# Mutations in a minibinder directed at a Flavobacteriaceae HAD-IA family hydrolase

The target was a HAD-IA family hydrolase from Flavobacteriaceae.

Target sequence: MKYKCVIFDCDGVLVDSEIITCKVLVTMAGELGLDIDLGFTVKNFMGKSLKHIMEYLDTQLDVPLPSNFEKDYRARTFTKFEEELQPIEGVQDLIAQLDVPFCVASSGPLNKIKTNLMITQLADKFTNRMFSCYEINSWKPEPDIFLHAAKTMGFKPSECVVVEDSSVGVQAALAGGFDVFRYSHNSKDQFSKYDKVTPFTHMDQLLSLWSDEN

Starting binder sequence: RRFRNDADLVRFAIRHLARRLYDDPGADESAVEEVVEAIVRKYGLSDAEADLARRSLRHQFRIYNQ

In silico complex, binder last:
């Protein structure tokens, strides 16, 4: 394998959390009087930070967004995660076949990373290998979380590969000098011009793509 | 109300512990017993089932606090 370490994003890469959060956003927007359906949230909010989403919702309202919106959102999403959260298709088999160190680097709070990996029974694989932007006070698209992860794992950025699904995550990886594989269902990838970015559509493709065989 | 198999029981128990720790990240190990006892009370687990749930949750609690 041509990489010595794999750095996974969490949401949309390890755990299938993003459709669940979109469904919660439909409900919460409707309570605010906004006619936003699941198709809209999937197209426009999936992969975006909660701050970005809240800023959008503020522009659509005649009054300020409720001060408890973020707290309520996190409570509701966790209830749904507890009930419905699954690993991303193929990621368990990928992790079982990896013969190099790996870790998770996420924009979410450490508690969210821990509990979502517990719910999906992935936590055993990431003991002492969970990195949160909240713990270093720096967020994607800044490269700091990936640089921190690589350093803590004992590798240079050039020895690591990042697995991401978001625009800001790809930007963070590029800024840190990492190769990045983008889990993408959309052919309109703005990163197609970058040699370090490789799109893929299924986790089962990655071991072949990472092979030294050639 | 009985679980289909051990894996279903363990999955169910783990999700309850995740809820408990999400609500109180600083909870000590007594949270494990609280969750096991609540499940035993609601579903009438056998001693073997309760022991399995307890061992599984202690393992997850240890990982959570690393």
């Amino acid at each position: 394998m041509k990489y010595k370490c794999v750095i996974f994003d969490c949401d949309g890469v390890l755990v299938d959390s993003e459709i669940i959060t979109c469904k919660v956003l439909v409900t919460m927007a409707g309570e605010l009087g906004l006619d936003i359906d699941l198709g809209f949230t999937v197209k426009n909010f999936m992969g975006k930070s909660l701050k970005h989403i809240m800023e959008y919702l503020d522009t659509q309202l005649d009054v300020p967004l409720p001060s408890n919106f973020e707290k309520d959102y996190r409570a509701r999403t966790f209830t749904k995660f507890e009930e419905e959260l699954q690993p991303i298709e193929g990621v368990q088999d990928l992790i079982a076949q990896l013969d190099v160190p790996f870790c998770v680097a996420s924009s979410g709070p450490l508690n969210k990373i821990k509990t979502n990996l517990m719910i999906t029974q992935l936590a055993d694989k990431f003991t002492n290998r969970m990195f949160s932007c909240y713990e270093i006070n720096s967020w994607k698209p800044e490269p700091d979380i990936f640089l921190h992860a690589a350093k803590t794992m004992g590798f240079k950025p050039s020895e690591c590969v990042v697995v991401e699904d978001s625009s800001v995550g790809v930007q963070a990886a590029l800024a840190g000098g990492f190769d990045v594989f983008r889990y993408s269902h959309n052919s309109k990838d703005q990163f197609s011009k970058y040699d370090k970015v490789t799109p893929f559509t299924h986790m089962d493709q990655l071991l072949s793509l990472w092979s030294d065989e050639n | 109300r009985r679980f289909r198999n051990d894996a279903d029981l363990v999955r169910f128990a783990i999700r309850h512990l995740a809820r408990r720790l999400y609500d109180d990240p600083g909870a000590d190990e007594s949270a494990v017993e609280e969750v096991v006892e609540a499940i035993v009370r609601k579903y009438g687990l056998s001693d073997a089932e309760a022991d399995l749930a307890r061992r599984s949750l202690r393992h997850q609690f240890r990982i959570y606090n690393q």

All structures and effects reported here were computed by a structure prediction model, and real binding may differ.

## The C-terminus and helix 3

Q66A, at the binder's C-terminus, increased predicted affinity over the starting design. Q66 had rested against target T127, whereas alanine only grazed T127 and N128. The contacts do not explain the gain, although a flexible polar side chain may have contributed little at this edge. The variant became the running best.

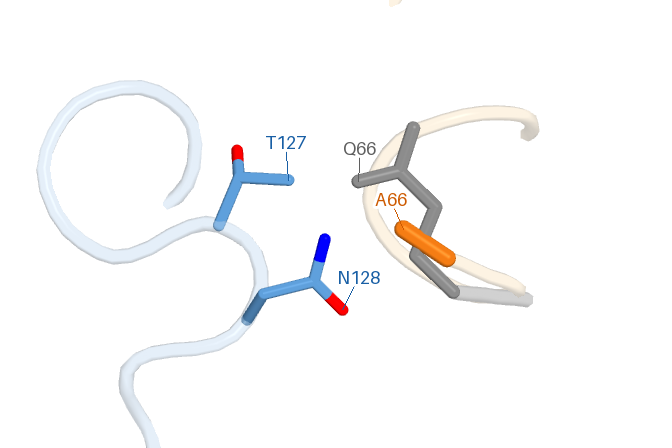
Q66A beside target T127 and N128, with the old side chain in gray, the new one in orange and target residues in blue. The close-ups each come from a single predicted structure, whose polar contacts are dashed; the text counts only contacts that most of the models share.

The calculation strongly disfavored H59R, in binder helix 3. H59 had made only marginal contact with target D124, and arginine formed a salt bridge to it. Elsewhere, binder Y22 gained a hydrogen bond to the backbone of target R74, while binder Y64 lost its hydrogen bond to target N111. These distant changes suggest that accommodating the longer side chain shifted the binder. H59 was retained.

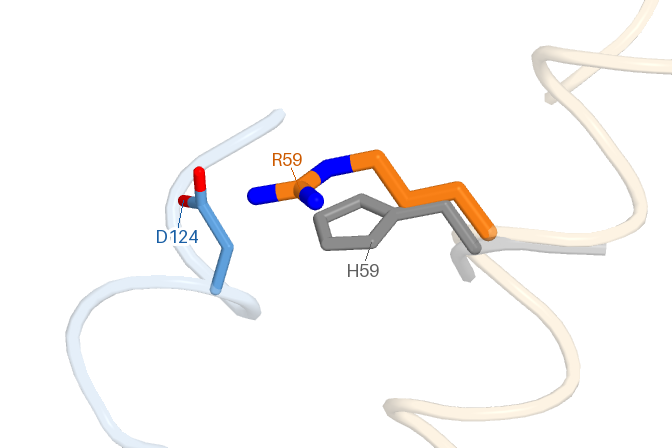
H59R and target D124.

## Helices 1 and 3 around target M118

The combination of R15E, L17M and Y64V was far inferior by the score, and the model could not place the binder reliably. In the running best, R15 in helix 1 lay against target E82 and hydrogen-bonded to its backbone, while L17 contacted target M118. Y64 in helix 3 touched target N111, K114 and M118 and hydrogen-bonded to the first two. Glutamate near E82 could be repelled, and valine offers much less surface than an aromatic ring, but the individual effects were not separated. None of these mutations was kept.

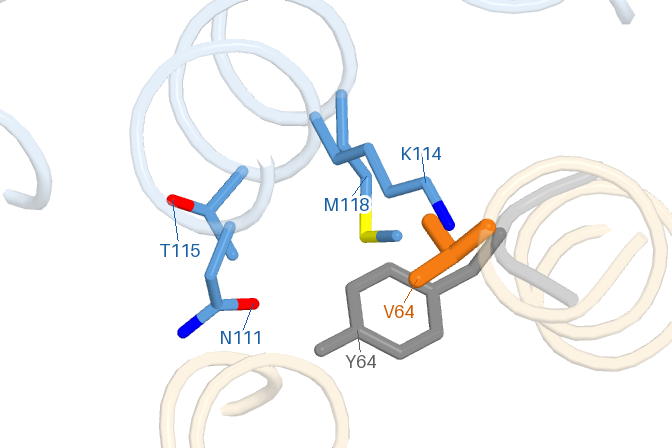
Y64V, overlaid on the earlier design's pose, with target N111, K114, T115 and M118.

Q60L, in helix 3, was predicted to diminish binding sharply and was discarded. Q60 had lightly touched target M118 and A123, but leucine made no persistent contact with the target. The contact between binder A18 and M118 also disappeared, as did the hydrogen bond from binder Y64 to target N111. Leucine is a natural partner for methionine, yet its branched shape may have fitted this position less well than glutamine.

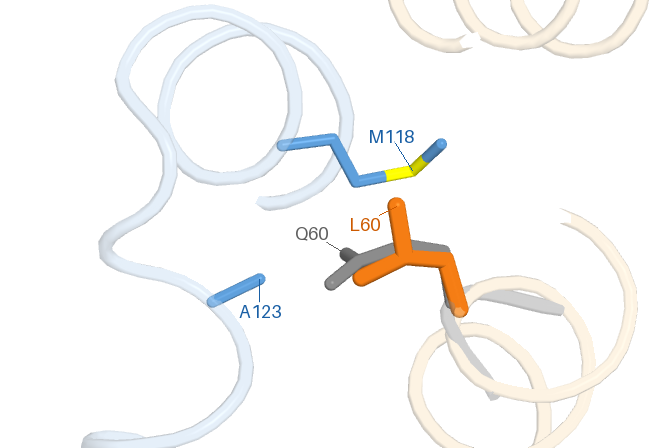
Q60L with target M118 and A123.

When V10A, R11H and A18K were introduced together in helix 1, predicted affinity fell steeply and no dependable binding pose emerged. V10 and R11 had only brushed target Q121, whereas A18 sat against the hydrophobic side chains of target M118 and I119. Forcing a long, charged lysine into that space is a plausible cause, though A18K was not tested alone. The running best was unchanged.

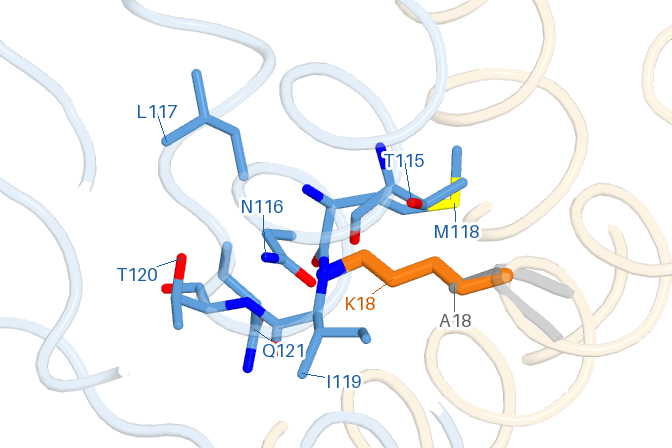
A18K, overlaid on the earlier design's pose, with target residues T115 through Q121, including M118 and I119.

A variant carrying R11S in helix 1 and R62E and Y64F in helix 3 was superior by the score. Position 11 still skimmed target Q121, and position 62 had no lasting target contact as either residue. F64 gave up the tyrosine's contact and hydrogen bond with target N111, but kept its packing against K114 and M118 and the backbone hydrogen bond to K114. The hydroxyl therefore appeared dispensable in this combination, although the gain cannot be assigned to any single mutation. All three were carried into the new running best.

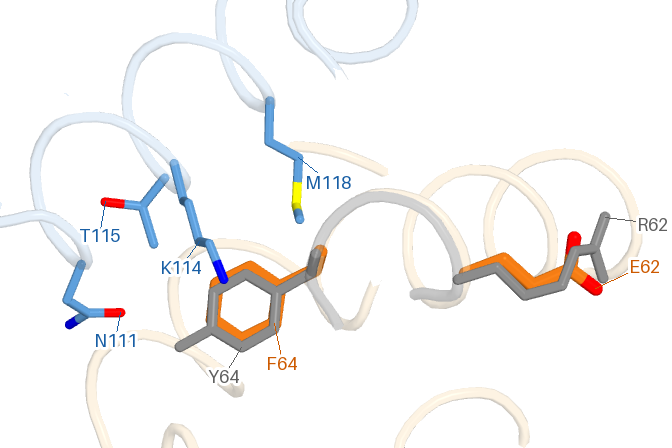
Y64F and R62E, with target N111, K114, T115 and M118.

Q60L was tried again in this background and was predicted to be very harmful. Here Q60 packed against target M118, while leucine made only glancing contact with M118 and A123. As before, the more hydrophobic residue failed to improve packing, consistent with a poorer fit. Glutamine was kept.

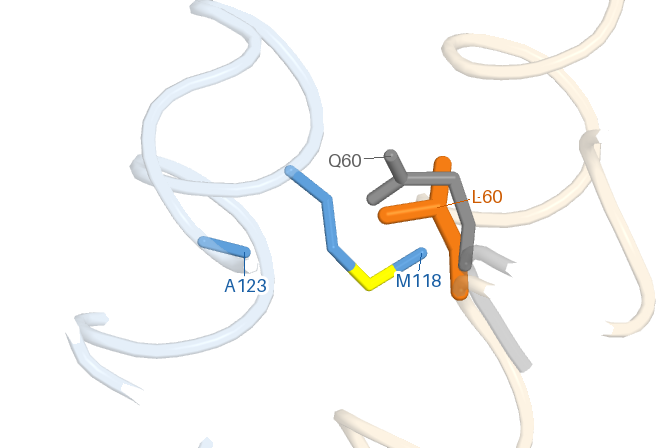
Q60L in the updated background, with target M118 and A123.

## Binder positions away from the target

Y43R in helix 2, S46T in the following loop and S56T in helix 3 together left predicted affinity essentially unchanged. None of these positions engaged the target consistently before or after mutation, which probably accounts for the tolerance. Binder A18 and Q60 lost their contacts with target M118, without an evident net cost. The variant was not adopted.

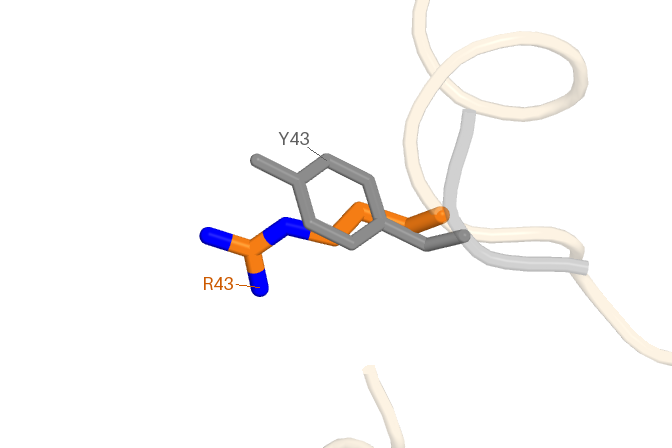
Y43R, with no target residue near enough to be shown.

D23E, at the end of helix 1, was disfavored by the calculation and set aside. Neither aspartate nor glutamate held a contact with the target. However, packing was lost between binder R15 and target E82, and between binder Q60 and target M118. The effect was presumably indirect, and these losses do not fully explain it, since each also occurred in a variant with a neutral outcome.

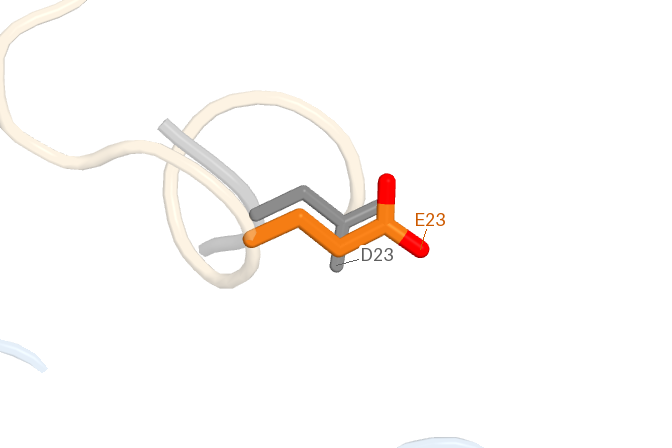
D23E, with no target residue within drawing range.

E49Q, in helix 3, was predicted to be harmless but offered no advantage. Both side chains stayed clear of the target, so removing the charge altered no direct interaction. Binder R15 again lost its packing against target E82. The running best retained E49.

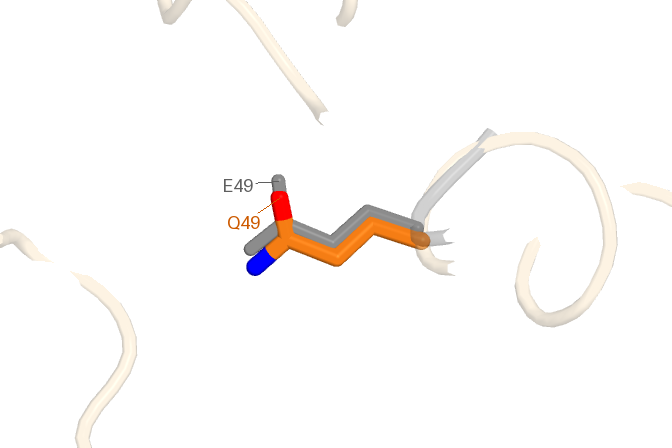
E49Q, with no target residue close enough to appear.

## The target-facing side of helix 1

With Y22F, predicted affinity decreased greatly. Y22 had lain against target F78, and phenylalanine preserved that contact while adding one with target A75. Binder R15 no longer packed against target E82, but E49Q had tolerated the same loss. The contacts thus leave the size of the penalty unexplained, although the result points to a role for the hydroxyl. Tyrosine was retained.

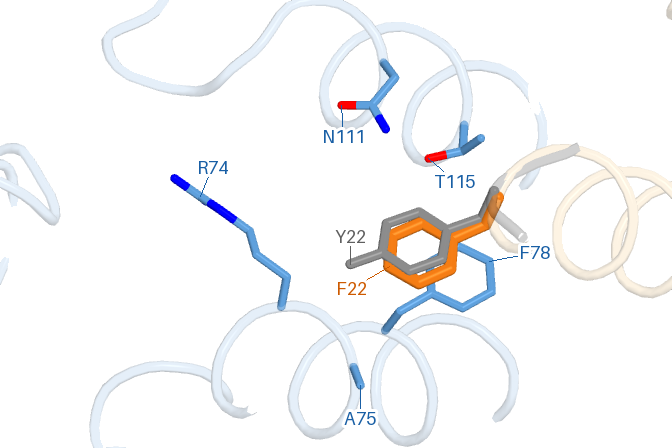
Y22F with target R74, A75, F78, N111 and T115.

L17P was far inferior by the score and yielded no trustworthy placement of the binder. L17 had supplied a hydrophobic contact with target M118. Proline lacks the backbone amide hydrogen needed for helical hydrogen bonding, so it probably distorted helix 1 as well as removing the leucine side chain. It was not carried forward.

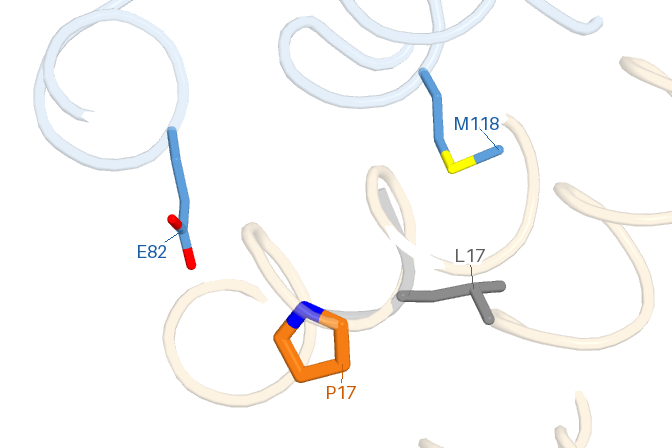
L17P, overlaid on the earlier design's pose, with target E82 and M118.

The calculation also weighed heavily against A18T. Threonine touched target M118 and I119, as alanine had, but neighboring interactions deteriorated. Binder R15 lost its contact with target I119 and its hydrogen bond to the backbone of target L85, and binder L21 lost contact with M118. The larger, β-branched side chain may have wedged helix 1 away from the target. A space with room for little more than a methyl group would also fit the earlier variant containing A18K. Alanine stayed in place.

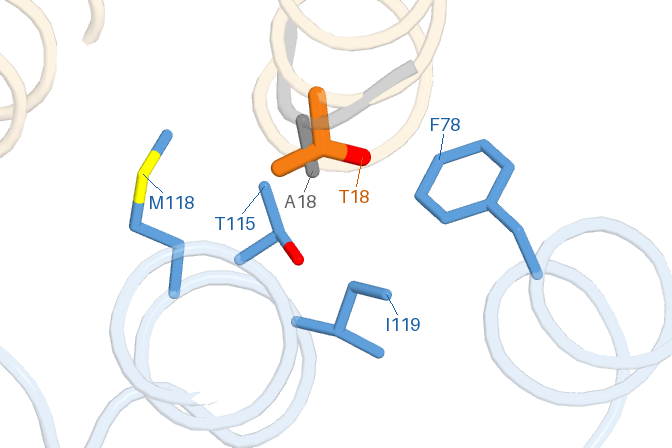
A18T with target F78, T115, M118 and I119.

## The end of helix 3

F64L was predicted to weaken binding substantially and was rejected. Leucine still contacted target K114 and M118, but the backbone hydrogen bond to K114 was lost, along with packing between binder R19 and target E82. An aromatic ring may seat the end of helix 3 better than a smaller aliphatic group. That reading agrees with the acceptance of tyrosine and phenylalanine here, and with the poor result for the combination containing Y64V.

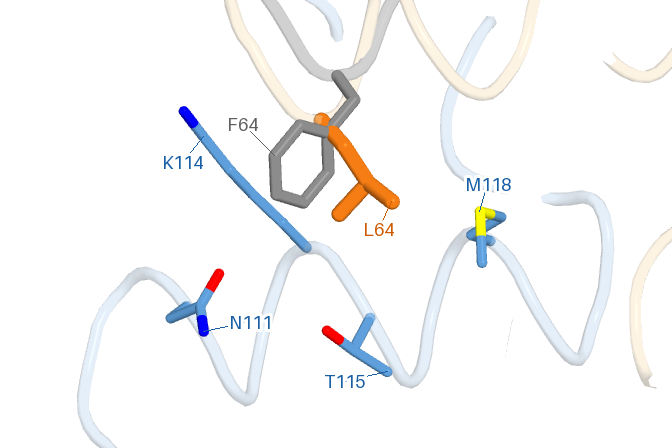
F64L with target N111, K114, T115 and M118.

Combining Q60L, N65H and A66Q produced a large decrease in predicted affinity. L60 again traded glutamine's packing against target M118 for faint contact with M118 and A123, and position 65 remained unengaged. The restored Q66 grazed target K114 and N128, where alanine had grazed T127 and N128. Binder R15 also lost its hydrogen bond to the backbone of target L85. Q60L alone had been strongly disfavored and could account for the result, but the other mutations may have contributed. The running best was retained.

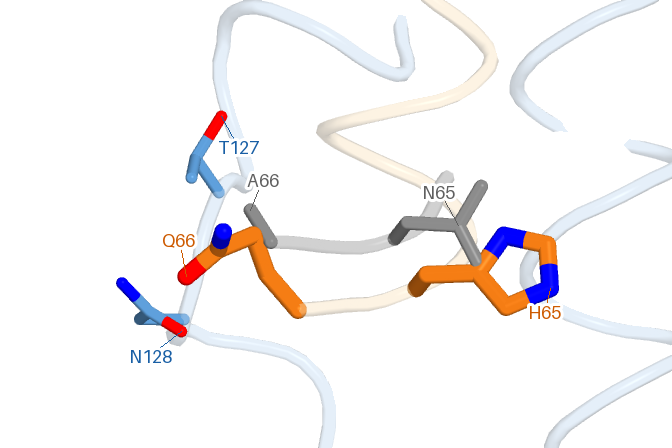
A66Q and N65H, with target T127 and N128.

## The resulting interface

The best design overall carried R11S, R62E, Y64F and Q66A. It was far superior to the starting design by the score, and its interface was predicted with confidence.

Final binder sequence: RRFRNDADLVSFAIRHLARRLYDDPGADESAVEEVVEAIVRKYGLSDAEADLARRSLRHQFEIFNA

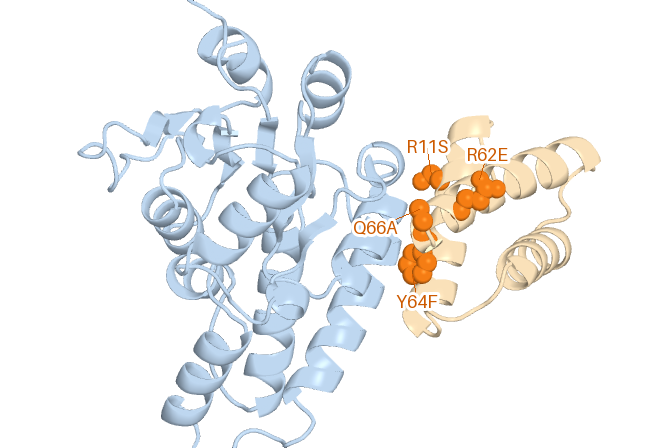
The final complex, with the target in pale blue, the binder in pale orange and side chains that differ from the start as orange spheres.

The predictions favored a binder that surrounds target M118 with closely fitting side chains: I14, L17, A18 and L21 from helix 1, and Q60 and F64 from helix 3. Position 18 suited a small alanine, position 60 glutamine and position 64 an aromatic ring. Binder I63 extended the contact to target A123 and D124, and alanine was preferred to glutamine at position 66.

Beside this hydrophobic patch, the favored design presented arginines to the region around target E82. Binder R15 hydrogen-bonded to the backbone of E82 and L85, while R19 formed a salt bridge with E82 and a hydrogen bond to T79. R19 and Y22 both lay against target F78, with tyrosine preferred to phenylalanine at position 22. The roles of I14, R19, L21 and I63 rest on modelled contacts alone, as they were never mutated.

The calculations argued against proline within helix 1, added bulk at position 18, leucine at 60 or 64, and arginine at 59 despite its salt bridge. Changes away from the target were neutral or, for D23E, unfavorable. An added contact or greater hydrophobicity was not by itself enough to improve predicted binding.